The target was 3-hydroxybutyryl-CoA dehydrogenase from Geobacillus, possibly a single domain of it.

Target sequence: MAETIAVIGAGVMGSGIAQTAAMAGKTVHFYDVSETALQNGLASVEKSLRRFVKAGQLSEQEAEAALGRIRPATGSARRSFCASSLKPGI

Starting nanobody, numbered sequentially along the chain: EVQLVESGGGLVQTGDSLRLSCAASGSILGAEYMAWFRQAPGKQRELVARVWGDGFTFYADFAKVRFTISRDTAKQTVYLQMSSLRPEDTAVYYCAVVLRSPLYWGQGTQVTVSS

Predicted structure:
């Protein structure tokens, strides 16, 4: 079973961390209070993974699987971050 | 093993609406997400939209306003509602599912939008 991590914030750093962890096989709960920031972060990850595929460094199947490991979540930081979606024991 | 069957494609006029369906023949419970892609003649396949198991959606820029992805978990079906169709939306539309690692594709359904 793959490890599960949480990434708080969908800016440049958070998006990069989420991508790297997802490519390494980890499940990533990818959170931001702003829906717009979360959507932009996901778009950034998709563009980056697409570049890996175009360069032959990643298959389309591998890129989509990595994206599938990213579990987006948004809403109030107090409520959404404290939600039971995080895996116990981490 | 999962098989995906798309339906609902056809020839329509500019401005029309069309609803695509994708039915799964095997269990997709626990699927990470379901998606629609499209491939126009001479172009690479491109994302249209994704929907995760919890209902979170992600759209390509061209689809954000005019298209809606949804899923019916009980029926193991994903839909793509397309409105205000344009000739540039002409493509073969493919359903895809990511289930733990394998990416499954349907055979595609043709959508042709005439002016």
């Amino acid at each position: 079973m793959a490890e599960t991590i949480a990434v708080i914030g969908a800016g440049v750093m958070g998006s990069g961390i989420a991508q790297t962890a997802a490519m390494a096989g980890k499940t990533v709960h990818f959170y931001d209070v702003s829906e717009t920031a979360l959507q932009n972060g996901l778009a950034s990850v998709e563009k980056s993974l697409r570049r890996f595929v175009k360069a032959g460094q990643l298959s389309e199947q591998e890129a989509e699987a990595a994206l599938g490991r990213i579990r987006p979540a948004t809403g109030s930081a107090r409520r959404s971050f404290c939600a039971s979606s995080l895996k116990p024991g981490i | 093993e999962v098989q995906l069957v798309e339906s609902g494609g056809g020839l329509v006029q500019t401005g029309d609406s069309l609803r695509l369906s994708c039915a799964a023949s095997g269990s997709i419970l626990g699927a990470e997400y379901m998606a629609w892609f499209r491939q126009a003649p001479g172009k690479q396949r491109e994302l249209v939209a994704r929907v995760w198991g919890d209902g979170f959606t992600f759209y390509a820029d061209f689809a954000k306003v005019r298209f809606t992805i949804s899923r019916d978990t009980a029926k193991q079906t994903v839909y793509l509602q397309m409105s205000s169709l344009r000739p540039e939306d002409t493509a073969v539309y493919y359903c895809a599912v990511v289930l733990r690692s394998p990416l499954y594709w349907g055979q595609g359904t043709q959508v042709t939008v005439s002016s």

All structures and outcomes here are computed predictions, and none was measured in an experiment.

## Design 1: Y33T and F56N

The binder's Y33, in CDR1, hydrogen-bonded to the backbone and side chain of target E64 and packed against E64, L67 and G68. Its F56, in CDR2, lay against target L38, Q39, L42 and P72. With both swapped, the variant was predicted to lose much of its affinity.

No reliable pose emerged. Small polar side chains probably could not cover the surface that the rings had, though neither swap could be blamed individually.

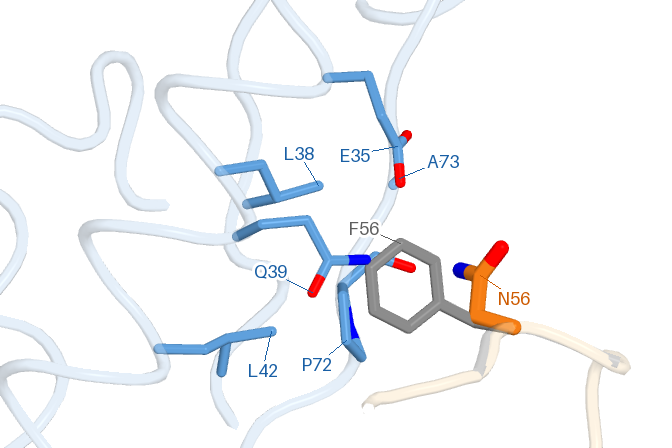
F56N laid onto the earlier pose near target L38, Q39, L42 and P72, with the old side chain gray, the new one orange and target residues blue. Here and below, any dashes link polar atoms that lie close in one sampled model; the discussion ignores those that don't recur across predictions.

## Design 2: W52F and F58I

In CDR2, W52 hydrogen-bonded to the backbone of target I70 and rested on P72, while F58 covered target L42 and A43. The prediction flagged affinity as down from the current lead, still the starting nanobody.

F52 kept P72 but lacked the indole NH needed for the hydrogen bond, and I58 reached only L42. Either loss may have mattered.

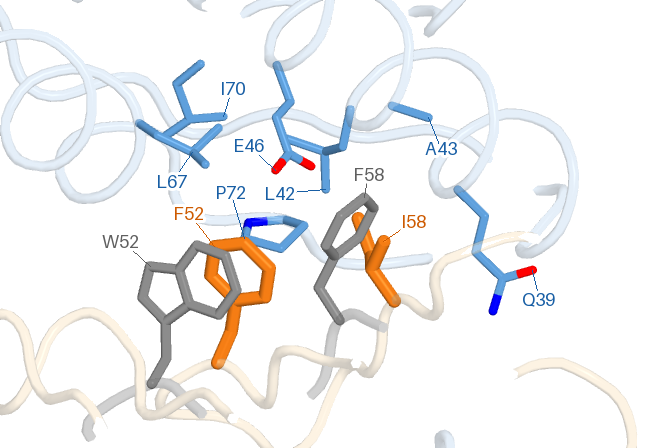
W52F and F58I near target L42, A43, I70 and P72.

## Design 3: F58Y

This swap added a hydroxyl to the ring over target L42 and A43. Its modelled effect on binding was neutral.

Y58 kept that packing and hydrogen-bonded to target E46. The new bond may only have repaid the cost of taking water away from both partners.

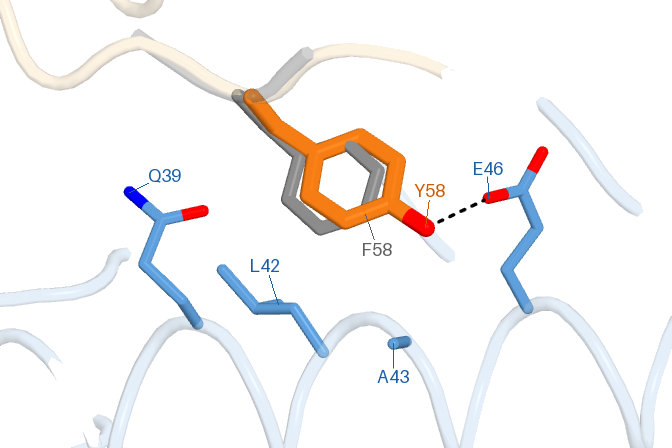
F58Y beside target L42, A43 and E46.

## Design 4: E32L and L103M

E32, in CDR1, touched target G68, and L103, in CDR3, packed against target Q61 and E64. The computed change in binding was negligible.

L32 reached target R69 as well as G68, M103 kept the leucine's partners, and the binder's Y33 lost touch with target L67. The interface seemed to accept these hydrophobic replacements without profiting from them.

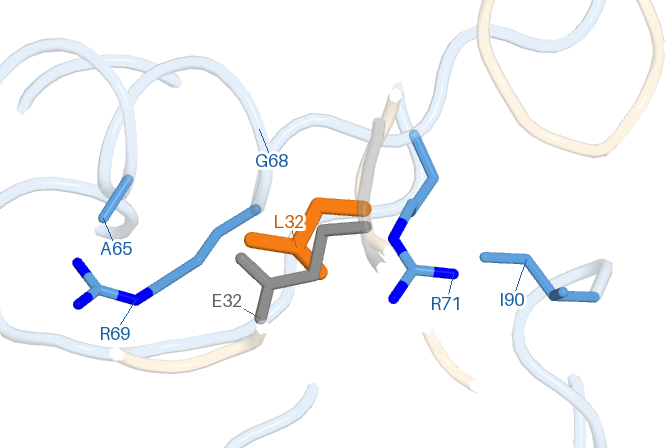
E32L beside target G68 and R69.

## Design 5: R50F

The binder's R50, in CDR2, formed salt bridges with target E46 and E64. Following the swap, the complex was predicted to be far less stable.

The binder could not be placed with confidence. An uncharged ring would leave both glutamates without their positive partner, a likely cause.

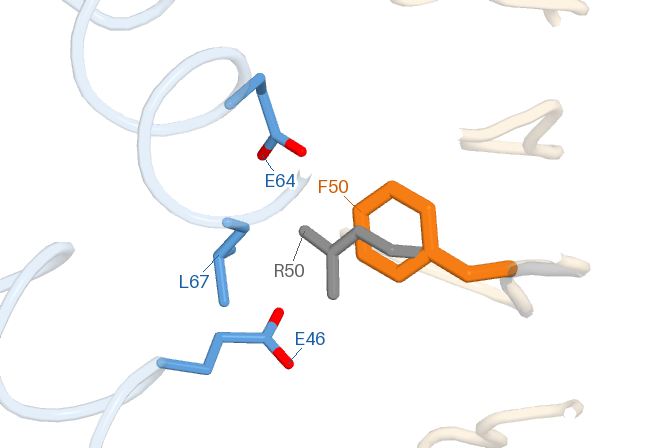
R50F laid onto the earlier pose near target E46, E64 and L67.

## Design 6: R50L

Leucine was tried next in place of the arginine bridging target E46 and E64. Modelled binding dropped steeply.

Again there was no dependable pose. Aromatic and aliphatic replacements fared alike, suggesting that this site needed arginine's charge and reach.

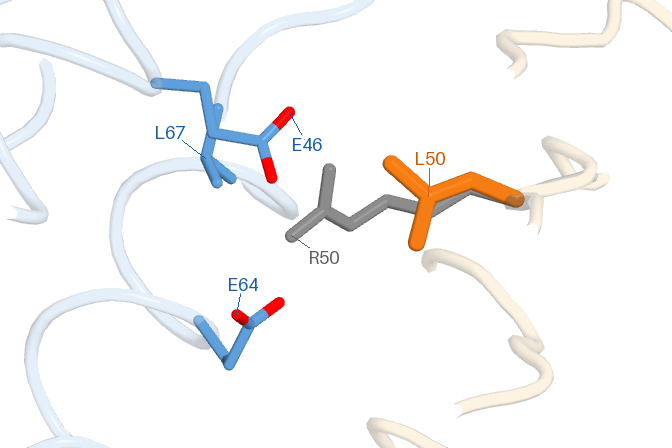
R50L laid onto the earlier pose near target E46, E64 and L67.

## Design 7: D54V and S101T

D54, in CDR2, only grazed target P72, and S101, in CDR3, brushed target Q61 and A65. The variant was expected to keep the affinity of the current lead.

V54 still skimmed P72, and T101 lightly met target A65 and R69. The binder's W52 gained packing on target L42, and its L103 a backbone hydrogen bond to target Q61, while its E32 and Y33 lost target G68 and L67, respectively. These small shifts may have cancelled out.

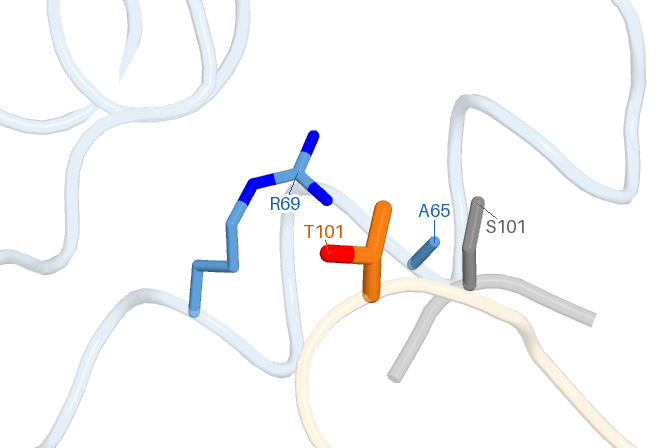
S101T near target A65 and R69.

## Design 8: W52N

Asparagine replaced the tryptophan that bonded to the backbone of target I70 and packed on P72. Predicted affinity was marked sharply down.

No credible pose was found. Asparagine can donate a hydrogen bond, but it was probably too short to reach I70 and too small to cover the proline.

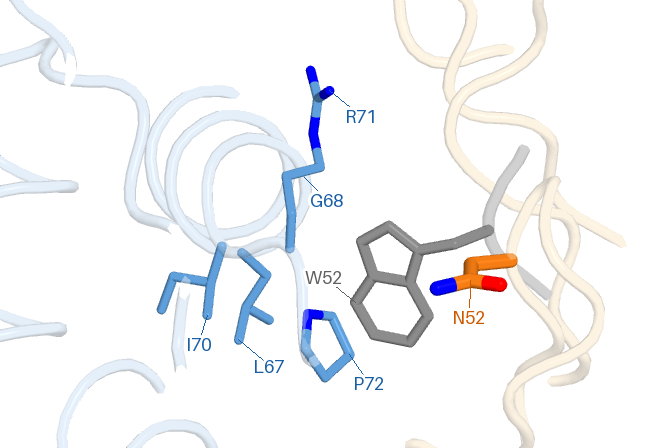
W52N near target I70 and P72.

## Design 9: E32L

The glutamate touching target G68 became leucine, this time alone. The computed effect on binding was neutral.

L32 kept the same contact, so the negative charge appeared dispensable here.

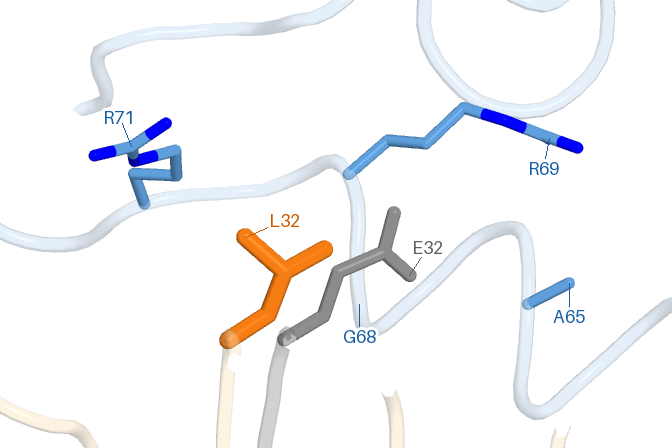
E32L near target G68 and R69.

## Design 10: L103I

The leucine against target Q61 and E64 was swapped for its isomer. Predicted binding showed essentially no change.

I103 kept both contacts. As with methionine in design 4, a medium hydrophobic side chain seemed sufficient, whatever its branching.

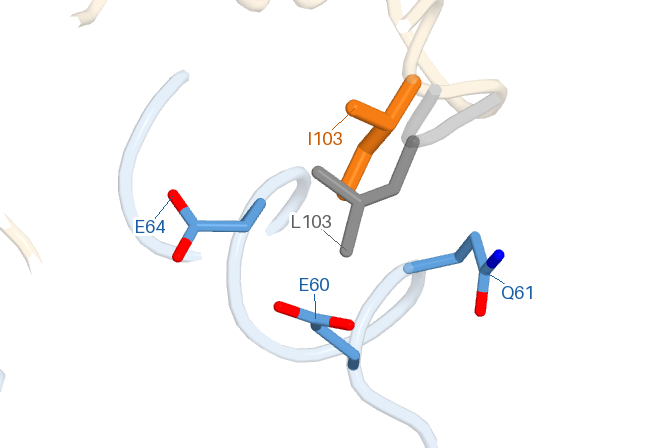
L103I beside target Q61 and E64.

## Design 11: F58W and V98R

F58 lay on target L42 and A43, and V98, in CDR3, packed against target E64. After these swaps, the modelled complex was much less stable.

The pose was too uncertain to assign contacts. Arginine near a glutamate might look attractive, but both replacements were larger, and either could have crowded the interface.

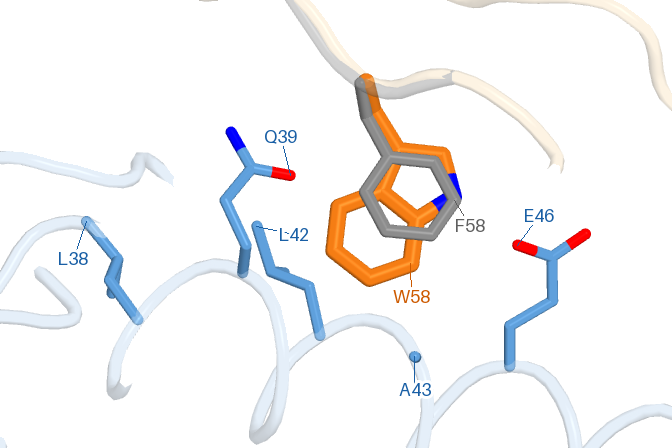
F58W laid onto the earlier pose near target L42, A43 and E46.

## Design 12: E32K

This swap reversed the charge of the residue touching target G68. Binding rose in the prediction, and the design became the current lead, carrying E32K forward.

K32 still touched G68 and sat near the like charge of target R71, so the contacts did not explain the gain. Since leucine had been neutral, removing the acid was apparently not enough. Longer-range attraction to the target's glutamates was one possibility.

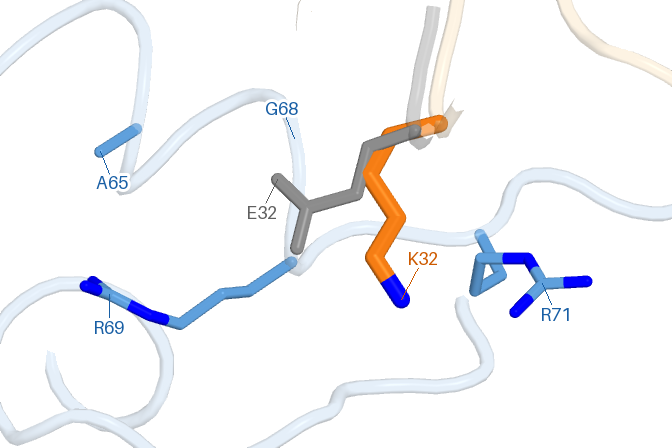
E32K near target G68 and R71.

## Design 13: F56Y and T57I

F56 packed on target L38, Q39, L42 and P72, and the backbone of its neighbor T57 hydrogen-bonded to target Q39. The variant was predicted to gain affinity and became the current lead, with both swaps retained.

Y56 kept the packing, extended it to target E35, and hydrogen-bonded to E35 and Q39. I57 preserved the backbone bond. The binder's L47, R50 and W52 also gained packing on target E46, L67 and L42, respectively. A ring with a polar tip plausibly suited this hydrophobic patch and its polar rim, but neither swap was tested alone.

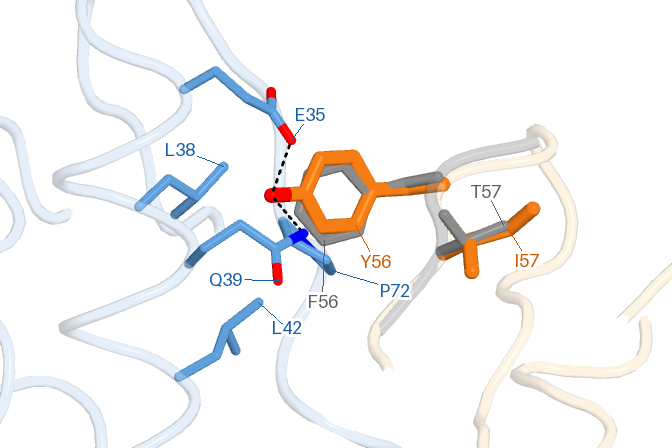
F56Y and T57I near target E35, L38, Q39, L42 and P72.

## Design 14: F58Y

The ring on target L42 and A43 received a hydroxyl again, now in the current lead. The affinity forecast pointed down.

Y58 kept its packing but made no hydrogen bond to target E46. In the binder's framework, L47 lost contact with target E46, and W105 with target E60. The hydroxyl, tolerated in design 3 where it had a partner, may here have been a cost with no return.

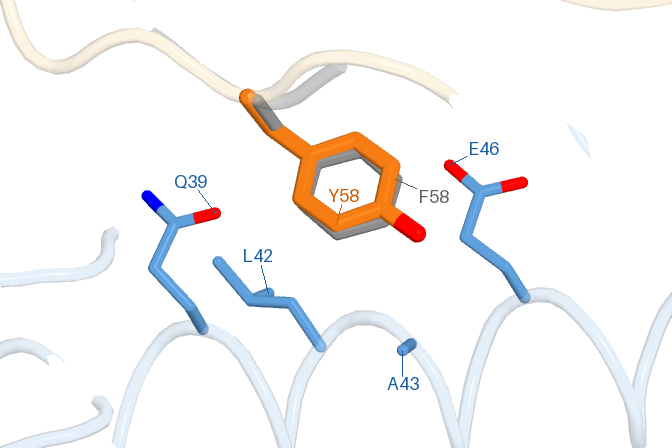
F58Y near target L42, A43 and E46.

## Design 15: D54E

This swap lengthened the acidic side chain that grazed target P72. The predicted effect on binding was strongly detrimental.

The pose shifted, E54 only brushed target R71, and the binder's L47 lost target E46. Valine had been tolerated in design 7, so the extra length may have been the trouble, though such faint contacts did not account for so large a loss.

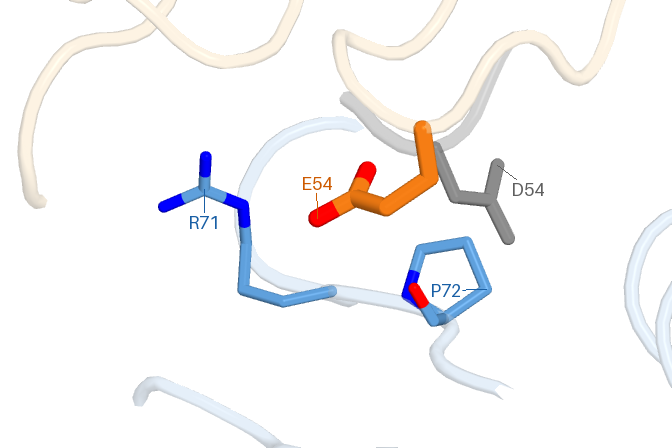
D54E near target R71 and P72, with the old binder laid onto the new pose.

## Design 16: Y33F

In the current lead, Y33 hydrogen-bonded to the backbone and side chain of target E64 and packed on L67 and G68. Removing its hydroxyl increased computed binding, and this design became the current lead.

F33 gave up the hydrogen bonds and packed on target E64, L67 and G68. The binder's V98 and L103 regained packing on target E64 and Q61, respectively. Closer nonpolar packing apparently outweighed the lost bonds.

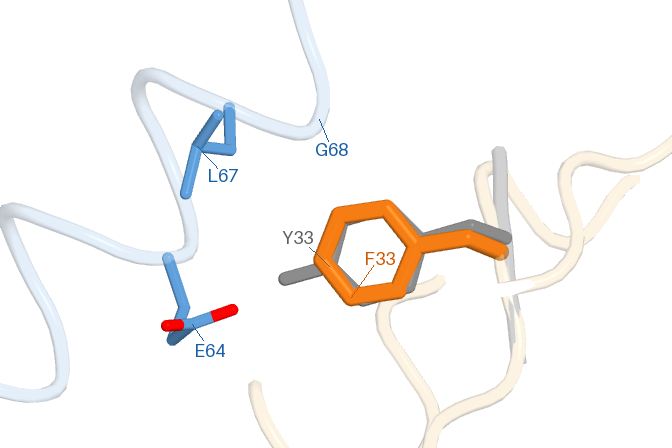
Y33F beside target E64, L67 and G68.

## Design 17: F58L

Leucine replaced the ring over target L42 and A43. The resulting complex was predicted to be less stable, and the swap was not kept.

L58 touched target Q39 and E46 as well as L42 and A43, while the binder's R50 lost its packing on target L67. Touching more residues did not help, perhaps because a flat ring fitted this helix surface better.

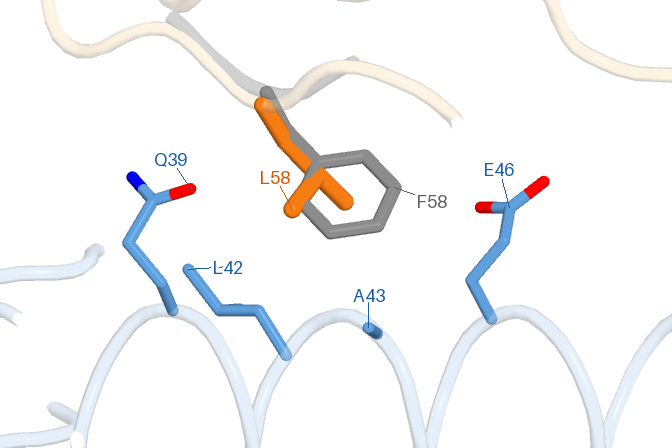
F58L near target Q39, L42, A43 and E46.

## The final design

Design 16 was the best overall, combining E32K, Y33F, F56Y and T57I. Its predicted binding was far better than that of the starting nanobody, and its interface was modelled with confidence.

Final sequence: EVQLVESGGGLVQTGDSLRLSCAASGSILGAKFMAWFRQAPGKQRELVARVWGDGYIFYADFAKVRFTISRDTAKQTVYLQMSSLRPEDTAVYYCAVVLRSPLYWGQGTQVTVSS

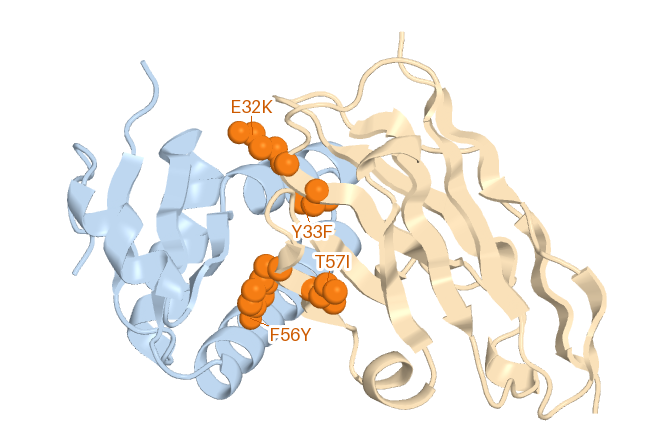
The final complex, with the target pale blue, the binder pale orange and the side chains that differ from the start as orange spheres.

## What this target wants

The predictions favor a positive charge between target E46 and E64, supplied by binder R50, with aromatic side chains nearby. On the binder, these are tryptophan at 52 for target P72 and the I70 backbone, phenylalanine at 58 for target L42 and A43, and phenylalanine at 33 for target E64, L67 and G68. Tyrosine at 56, favored together with isoleucine at 57, covers target L38, L42 and P72 while bonding to E35 and Q39.

At the edges, the predictions prefer lysine at binder position 32 and accept several medium hydrophobic residues at 103. Framework salt bridges, from binder R45 to target E60 and from binder E46 to target R50, appear in the final model but were never tested by a swap.

The predictions argue against hydrophobic replacements for binder R50, shrinking the aromatic residues, glutamate at 54, and enlarging 58 and 98 together. They also give no automatic reward for an extra hydrogen bond: the same hydroxyl was part of a gain at 56, unhelpful at 58 and better removed at 33.